# Shaping a minibinder to an Eggerthellaceae endonuclease domain-containing protein

We start with an 88-residue minibinder whose two helices lie against an endonuclease domain-containing protein from Eggerthellaceae.

Target sequence, possibly one domain of the protein: MEKTHRQIMSERAKRLRKEMTRQERKLWYQFLCSYEFPFVTQKVMGNYILDFYCRRLHLSIELDGSQHYEPRGLAYDRVRTTYLECQGIKELRFSNREVDQEFEGVCEVIHREAQSRRPDVMQFQLDFSKLINRS

Starting binder: GLSKKERKKKLKKAQKFGRKNLKTLVQAYADYLNYLDERERAEQAARDADDDDYDDADDYFDEEIEKQYEAKMKEAESFFRLIKELLQ

Computed backbone of the complex, before any changes:
């Protein structure tokens, strides 16, 4: 019985979750899994699997040392980046060295980006208040 | 771009629409964000339990609810964008 694309990608994502690198586990368990907004691990997105993704922020986080099913080069990375941009997804990339040796900085960059993307329901009301007073 | 007359007409329509609908749209937007968060947390918890290949999306993903939220979200986002354009 032939597997669908969805089944193939789901099976790949499951395997990657079981085989997360030490740096992926560090970032996940020490920061992302308890973050204010929910991140998920190994998110299937089209033909790609994102290391960490937060849906409401449209924010993806990729570690360069992660395992992959496809060989990666500059052409692959350019196509992947273009696809994510077309989906409205911002990608932050970090090296394993940064996670190991500059962890607080990694978390601060992620936090700053997440806060800049935070939906602000009150701001919509404030914007409308300005609009209603215009002639 | 829009002419001054067209912009003024758009502004009046937006003010009238917002006076009637802003509270409802803002609430729907907040409710949807909470729904998305709850759904993602549930799906990740299932993945952590090594159970992510079941149709758990059927338990946490309600197709009718998603259709209603998607329609409301598109309306809300369109209106919020219009407000920002008119404030420029």

The binder's first helix runs from the target's hydrophobic C-terminal stretch (F124, F128, L131, I132), past target R55 and R56, to a patch around target W28, P38 and T41. Its second helix joins in against the hydrophobic stretch.

All structures and binding changes here are computed, not measured in the lab. Each candidate carries substitutions in the binder and is compared with the parent sequence, the best design so far.

## 1. L33Q

How is the L33Q candidate predicted to bind compared with the parent sequence?

Result: About as tightly. In the first helix, leucine rests against target R56 and P119. Glutamine keeps R56 and trades P119 for hydrogen bonds to target R55, apparently an even exchange. L33 stays.

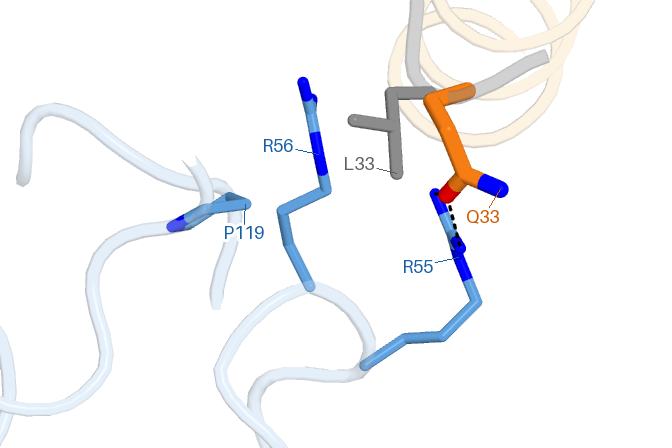
L33Q near target R55, R56 and P119, with the old side chain gray, the new one orange and target residues blue. Throughout, dashed lines are the polar contacts of just the one model drawn; the discussion ignores those that don't recur across predictions.

## 2. E40S

What is the predicted effect of E40S on binding?

Result: Positive. Glutamate, further along the first helix, lies against target P38, V40 and R55 without a salt bridge. Serine keeps P38 and hydrogen-bonds to R55, while binder L22 and L25 pick up hydrophobic contacts elsewhere. A small polar group may fit this spot more comfortably. E40S enters the parent sequence.

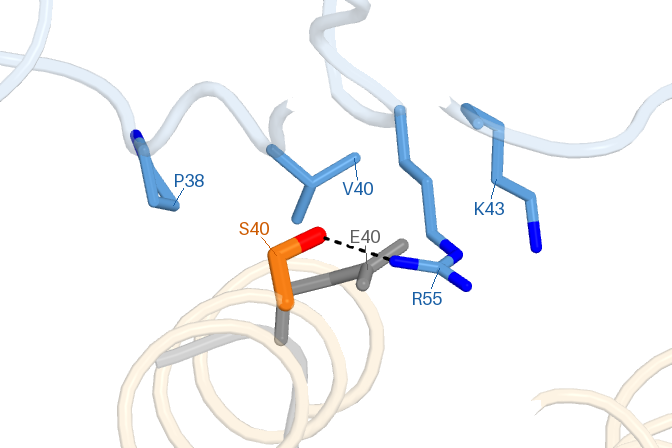
E40S with target P38, V40, K43 and R55.

## 3. Q44L

Is the predicted effect of Q44L on affinity positive, negative or null?

Result: Essentially null. Both side chains touch target W28 and V40, but leucine cannot make glutamine's hydrogen bonds to target T41. Binder R47 takes them over, which may compensate. Q44 stays.

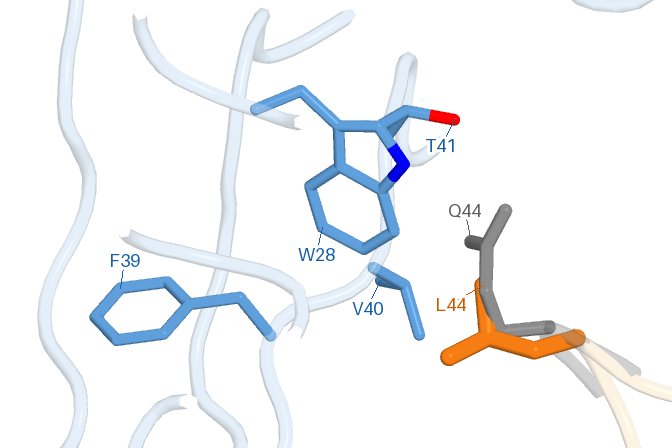
Q44L with target W28, F39, V40 and T41.

## 4. Y29R

Is the Y29R candidate expected to lose affinity?

Result: No, affinity is roughly preserved. Tyrosine in the first helix covers target V121 and F124. Arginine keeps only F124, where its long stem can plausibly replace some of the ring's packing. Y29 stays.

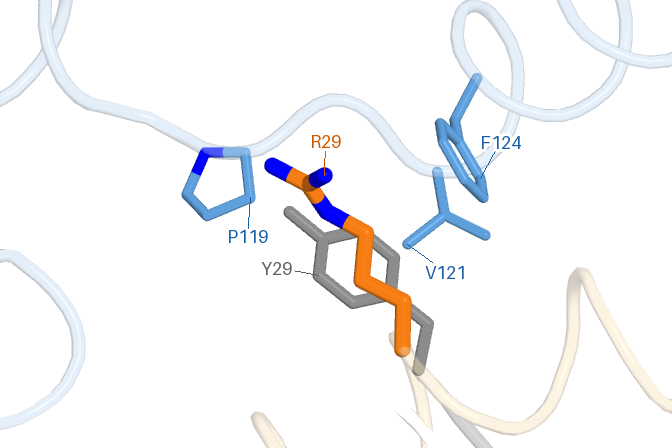
Y29R with target P119, V121 and F124.

## 5. L33M

Is modelled binding gained or reduced with L33M?

Result: Neither; it is about unchanged. Leucine now touches only target P119, and flexible methionine also reaches target R56. Binder L22 and L25 lose contacts, however, possibly cancelling any benefit. L33 stays.

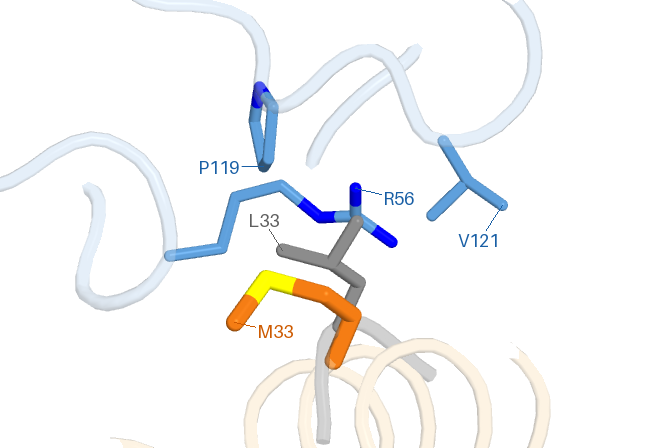
L33M with target R56, P119 and V121.

## 6. R19Q/E43I/R47E

How is R19Q/E43I/R47E predicted to bind compared with the parent sequence?

Result: Far more weakly, and its placement on the target is uncertain. In the parent's first helix, R19 hydrogen-bonds to the backbone of target I132, E43 forms salt bridges with target K43 and R55, and R47 sits beside target R17. Isoleucine cannot make those salt bridges, a plausible cost, but we cannot single out one substitution. None is kept.

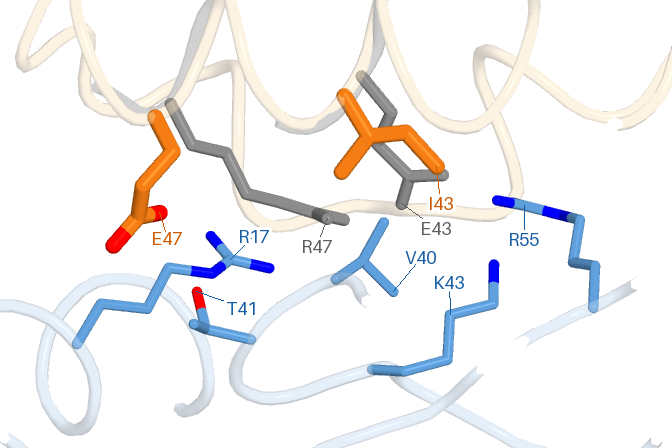
R47E and E43I laid onto the parent's pose, with target R17, V40, T41, K43 and R55.

## 7. R39F

What is the predicted effect of R39F on binding?

Result: Neutral. This first-helix arginine holds a positive charge near target K43 and R55. Phenylalanine removes the charge and still leans on R55, so the repulsion may cost little to begin with. R39 stays.

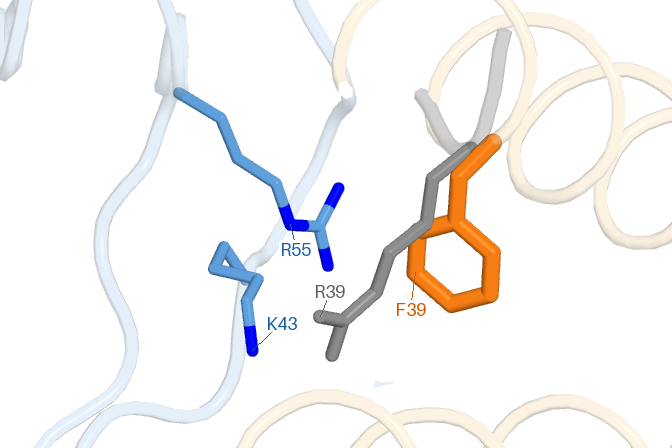
R39F with target K43 and R55.

## 8. L22Y/L36D/Q44Y

Is the predicted effect of L22Y/L36D/Q44Y on affinity positive, negative or null?

Result: Strongly negative. All three sit in the first helix. Y22 keeps target F128 but swaps I132 for Q125. D36 turns leucine's packing on target R55 into a contact that includes a salt bridge. Y44 hydrogen-bonds to the backbone of target F39 instead of T41.

Binder D37 and R41 also lose touch with target P38. The larger rings may disturb the fit, though the three effects cannot be separated. The parent sequence stands.

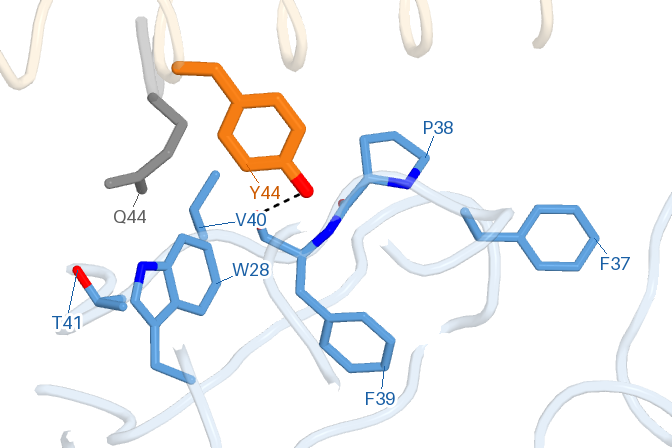
Q44Y with target W28, F37, P38, F39, V40 and T41.

## 9. F80M

Is the F80M candidate expected to lose affinity?

Result: No, affinity holds about steady. In the second helix, phenylalanine meets target F124, F128 and L131. Methionine keeps the latter two, suggesting that the ring is dispensable. F80 stays.

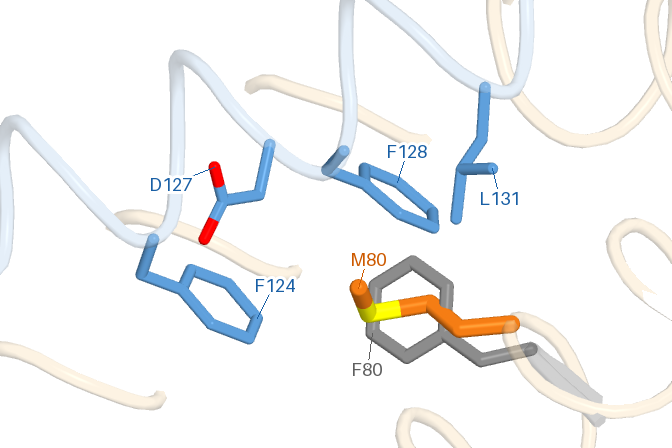
F80M with target F124, D127, F128 and L131.

## 10. L33Y/R47I/M73G

Is modelled binding gained or reduced with L33Y/R47I/M73G?

Result: Gained. Tyrosine spans target P119 and R56, where leucine reaches only P119. Isoleucine preserves arginine's packing against target R17 without bringing two positive charges together. Position 73, in the second helix, has no lasting target contact before or after.

Broader packing and less repulsion are both plausible, although methionine at 33 reaches the same residues without a predicted gain. Credit belongs to the trio, and all three enter the parent sequence.

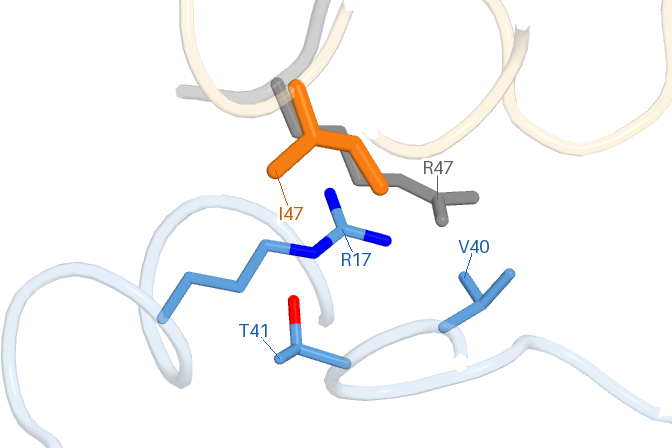
R47I with target R17, V40 and T41.

## 11. L22I

How is the L22I candidate predicted to bind compared with the parent sequence?

Result: More tightly. Leucine and isoleucine both nestle against target F124 and F128, so the contacts do not explain the gain. Branching nearer the backbone may suit these rings better. L22I is carried forward.

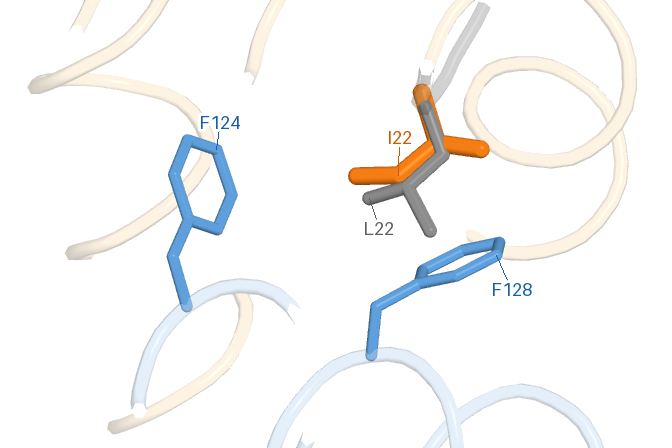
L22I with target F124 and F128.

## 12. L25M/V26I/A76E

What is the predicted effect of L25M/V26I/A76E on binding?

Result: Negative. L25 in the first helix and A76 in the second only graze target F124, and their replacements make no stable contact. I26 keeps valine's partners, target F124 and Q125. Binder Y29 also loses F124, and binder N34 its hydrogen bond to target R56. The group may loosen the fit around F124, perhaps partly by placing a charge nearby. None is kept.

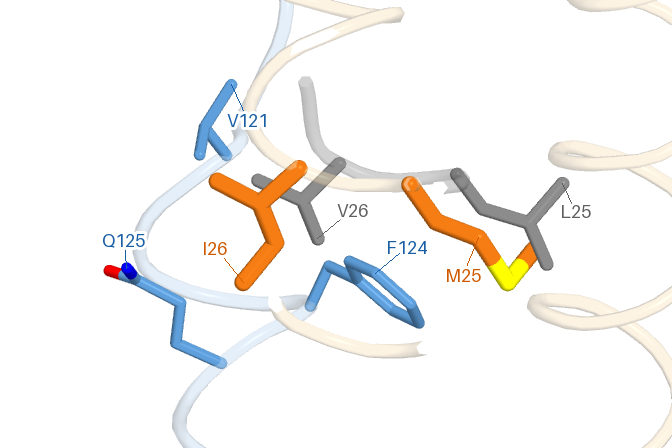
V26I and L25M with target V121, F124 and Q125.

## 13. G18A/R39A/I47R

Is the predicted effect of G18A/R39A/I47R on affinity positive, negative or null?

Result: Negative. In the first helix, A18 firms up glycine's faint contact with target F128, while A39 gives up arginine's contact with target R55. R47 hydrogen-bonds to the backbone of target T41 but restores a positive charge near target R17 and K43. Repulsion there would agree with candidate 10, yet neither candidate isolates position 47. The parent sequence stands.

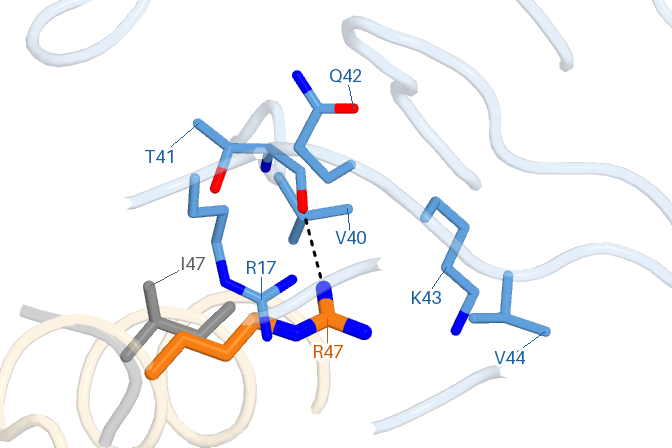
I47R with target R17, V40, T41, Q42, K43 and V44.

## 14. F80R

Is the F80R candidate expected to lose affinity?

Result: No, affinity is about the same. Phenylalanine now lies against target Q123, F124 and D127, and arginine retains only F124. As with methionine, this position appears tolerant. F80 stays.

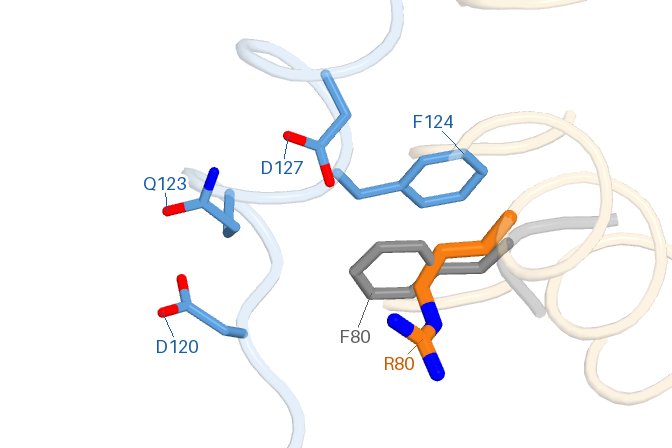
F80R with target D120, Q123, F124 and D127.

## 15. Q88K

Is modelled binding gained or reduced with Q88K?

Result: Neither, to any clear degree. The binder's C-terminal residue only brushes target R134 as glutamine or lysine, probably too lightly for the charge to matter. Q88 stays.

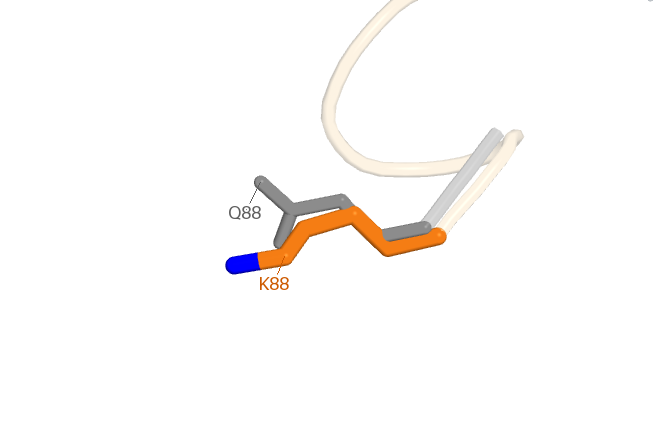
Q88K, with no target residue close enough to draw.

## 16. A71K

How is the A71K candidate predicted to bind compared with the parent sequence?

Result: Much as the parent does. Neither side chain at this second-helix position keeps contact with the target, which likely explains the indifference. A71 stays.

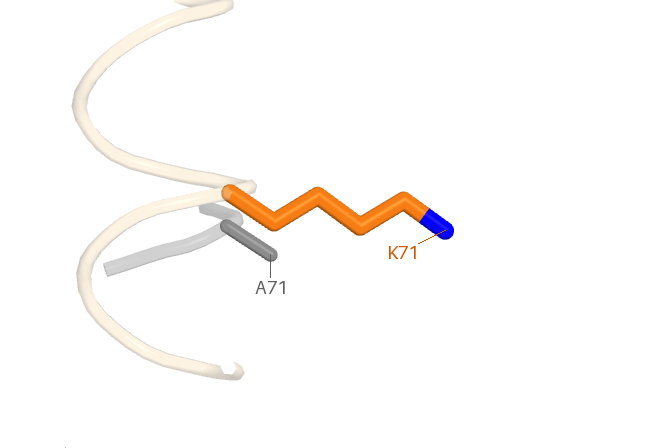
A71K, with no target residue close enough to draw.

## What this target wants from a binder

The best design is candidate 11, carrying L22I/L33Y/E40S/R47I/M73G. Its modelled interface is confident, and it is predicted to bind far better than the start.

Final binder: GLSKKERKKKLKKAQKFGRKNIKTLVQAYADYYNYLDERSRAEQAAIDADDDDYDDADDYFDEEIEKQYEAKGKEAESFFRLIKELLQ

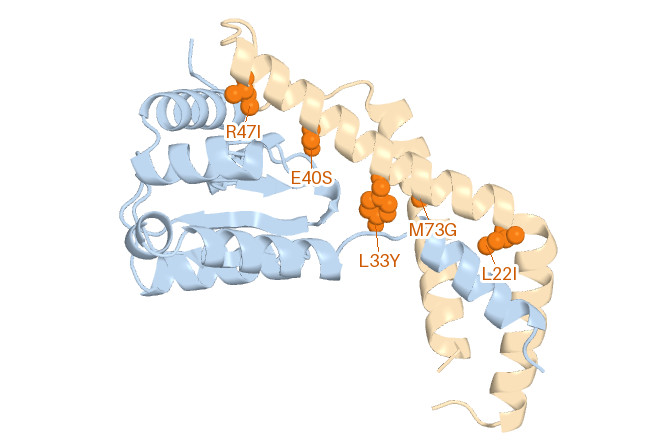
The final complex, with the target pale blue, the binder pale orange and side chains that differ from the start as orange spheres.

The predictions favor hydrophobic cover for target F124, F128 and L131, supplied by binder I22, V26, F79, I83, L86 and L87. Shape seems to matter at binder position 22, where isoleucine outperforms leucine.

Around target R55 and R56, the favored design combines packing from binder Y33 and L36 with salt bridges from binder D37 and E43. Small serine is preferred to glutamate at binder position 40, beside target P38, although its hydrogen bond to R55 is absent from the final model. Binder Q44 meets target W28 and T41, uncharged I47 rests on target R17, and binder loop residues D56 and D58 pair with target R17 and R6.

Binder positions 29, 39, 71, 80 and 88 tolerate the single substitutions tried, as does 44. The predictions argue against combinations that remove the binder's E43 salt bridges, put tyrosines at 22 and 44 with aspartate at 36, disturb packing around target F124, or return arginine to 47. Each of those warnings rests on several substitutions made together.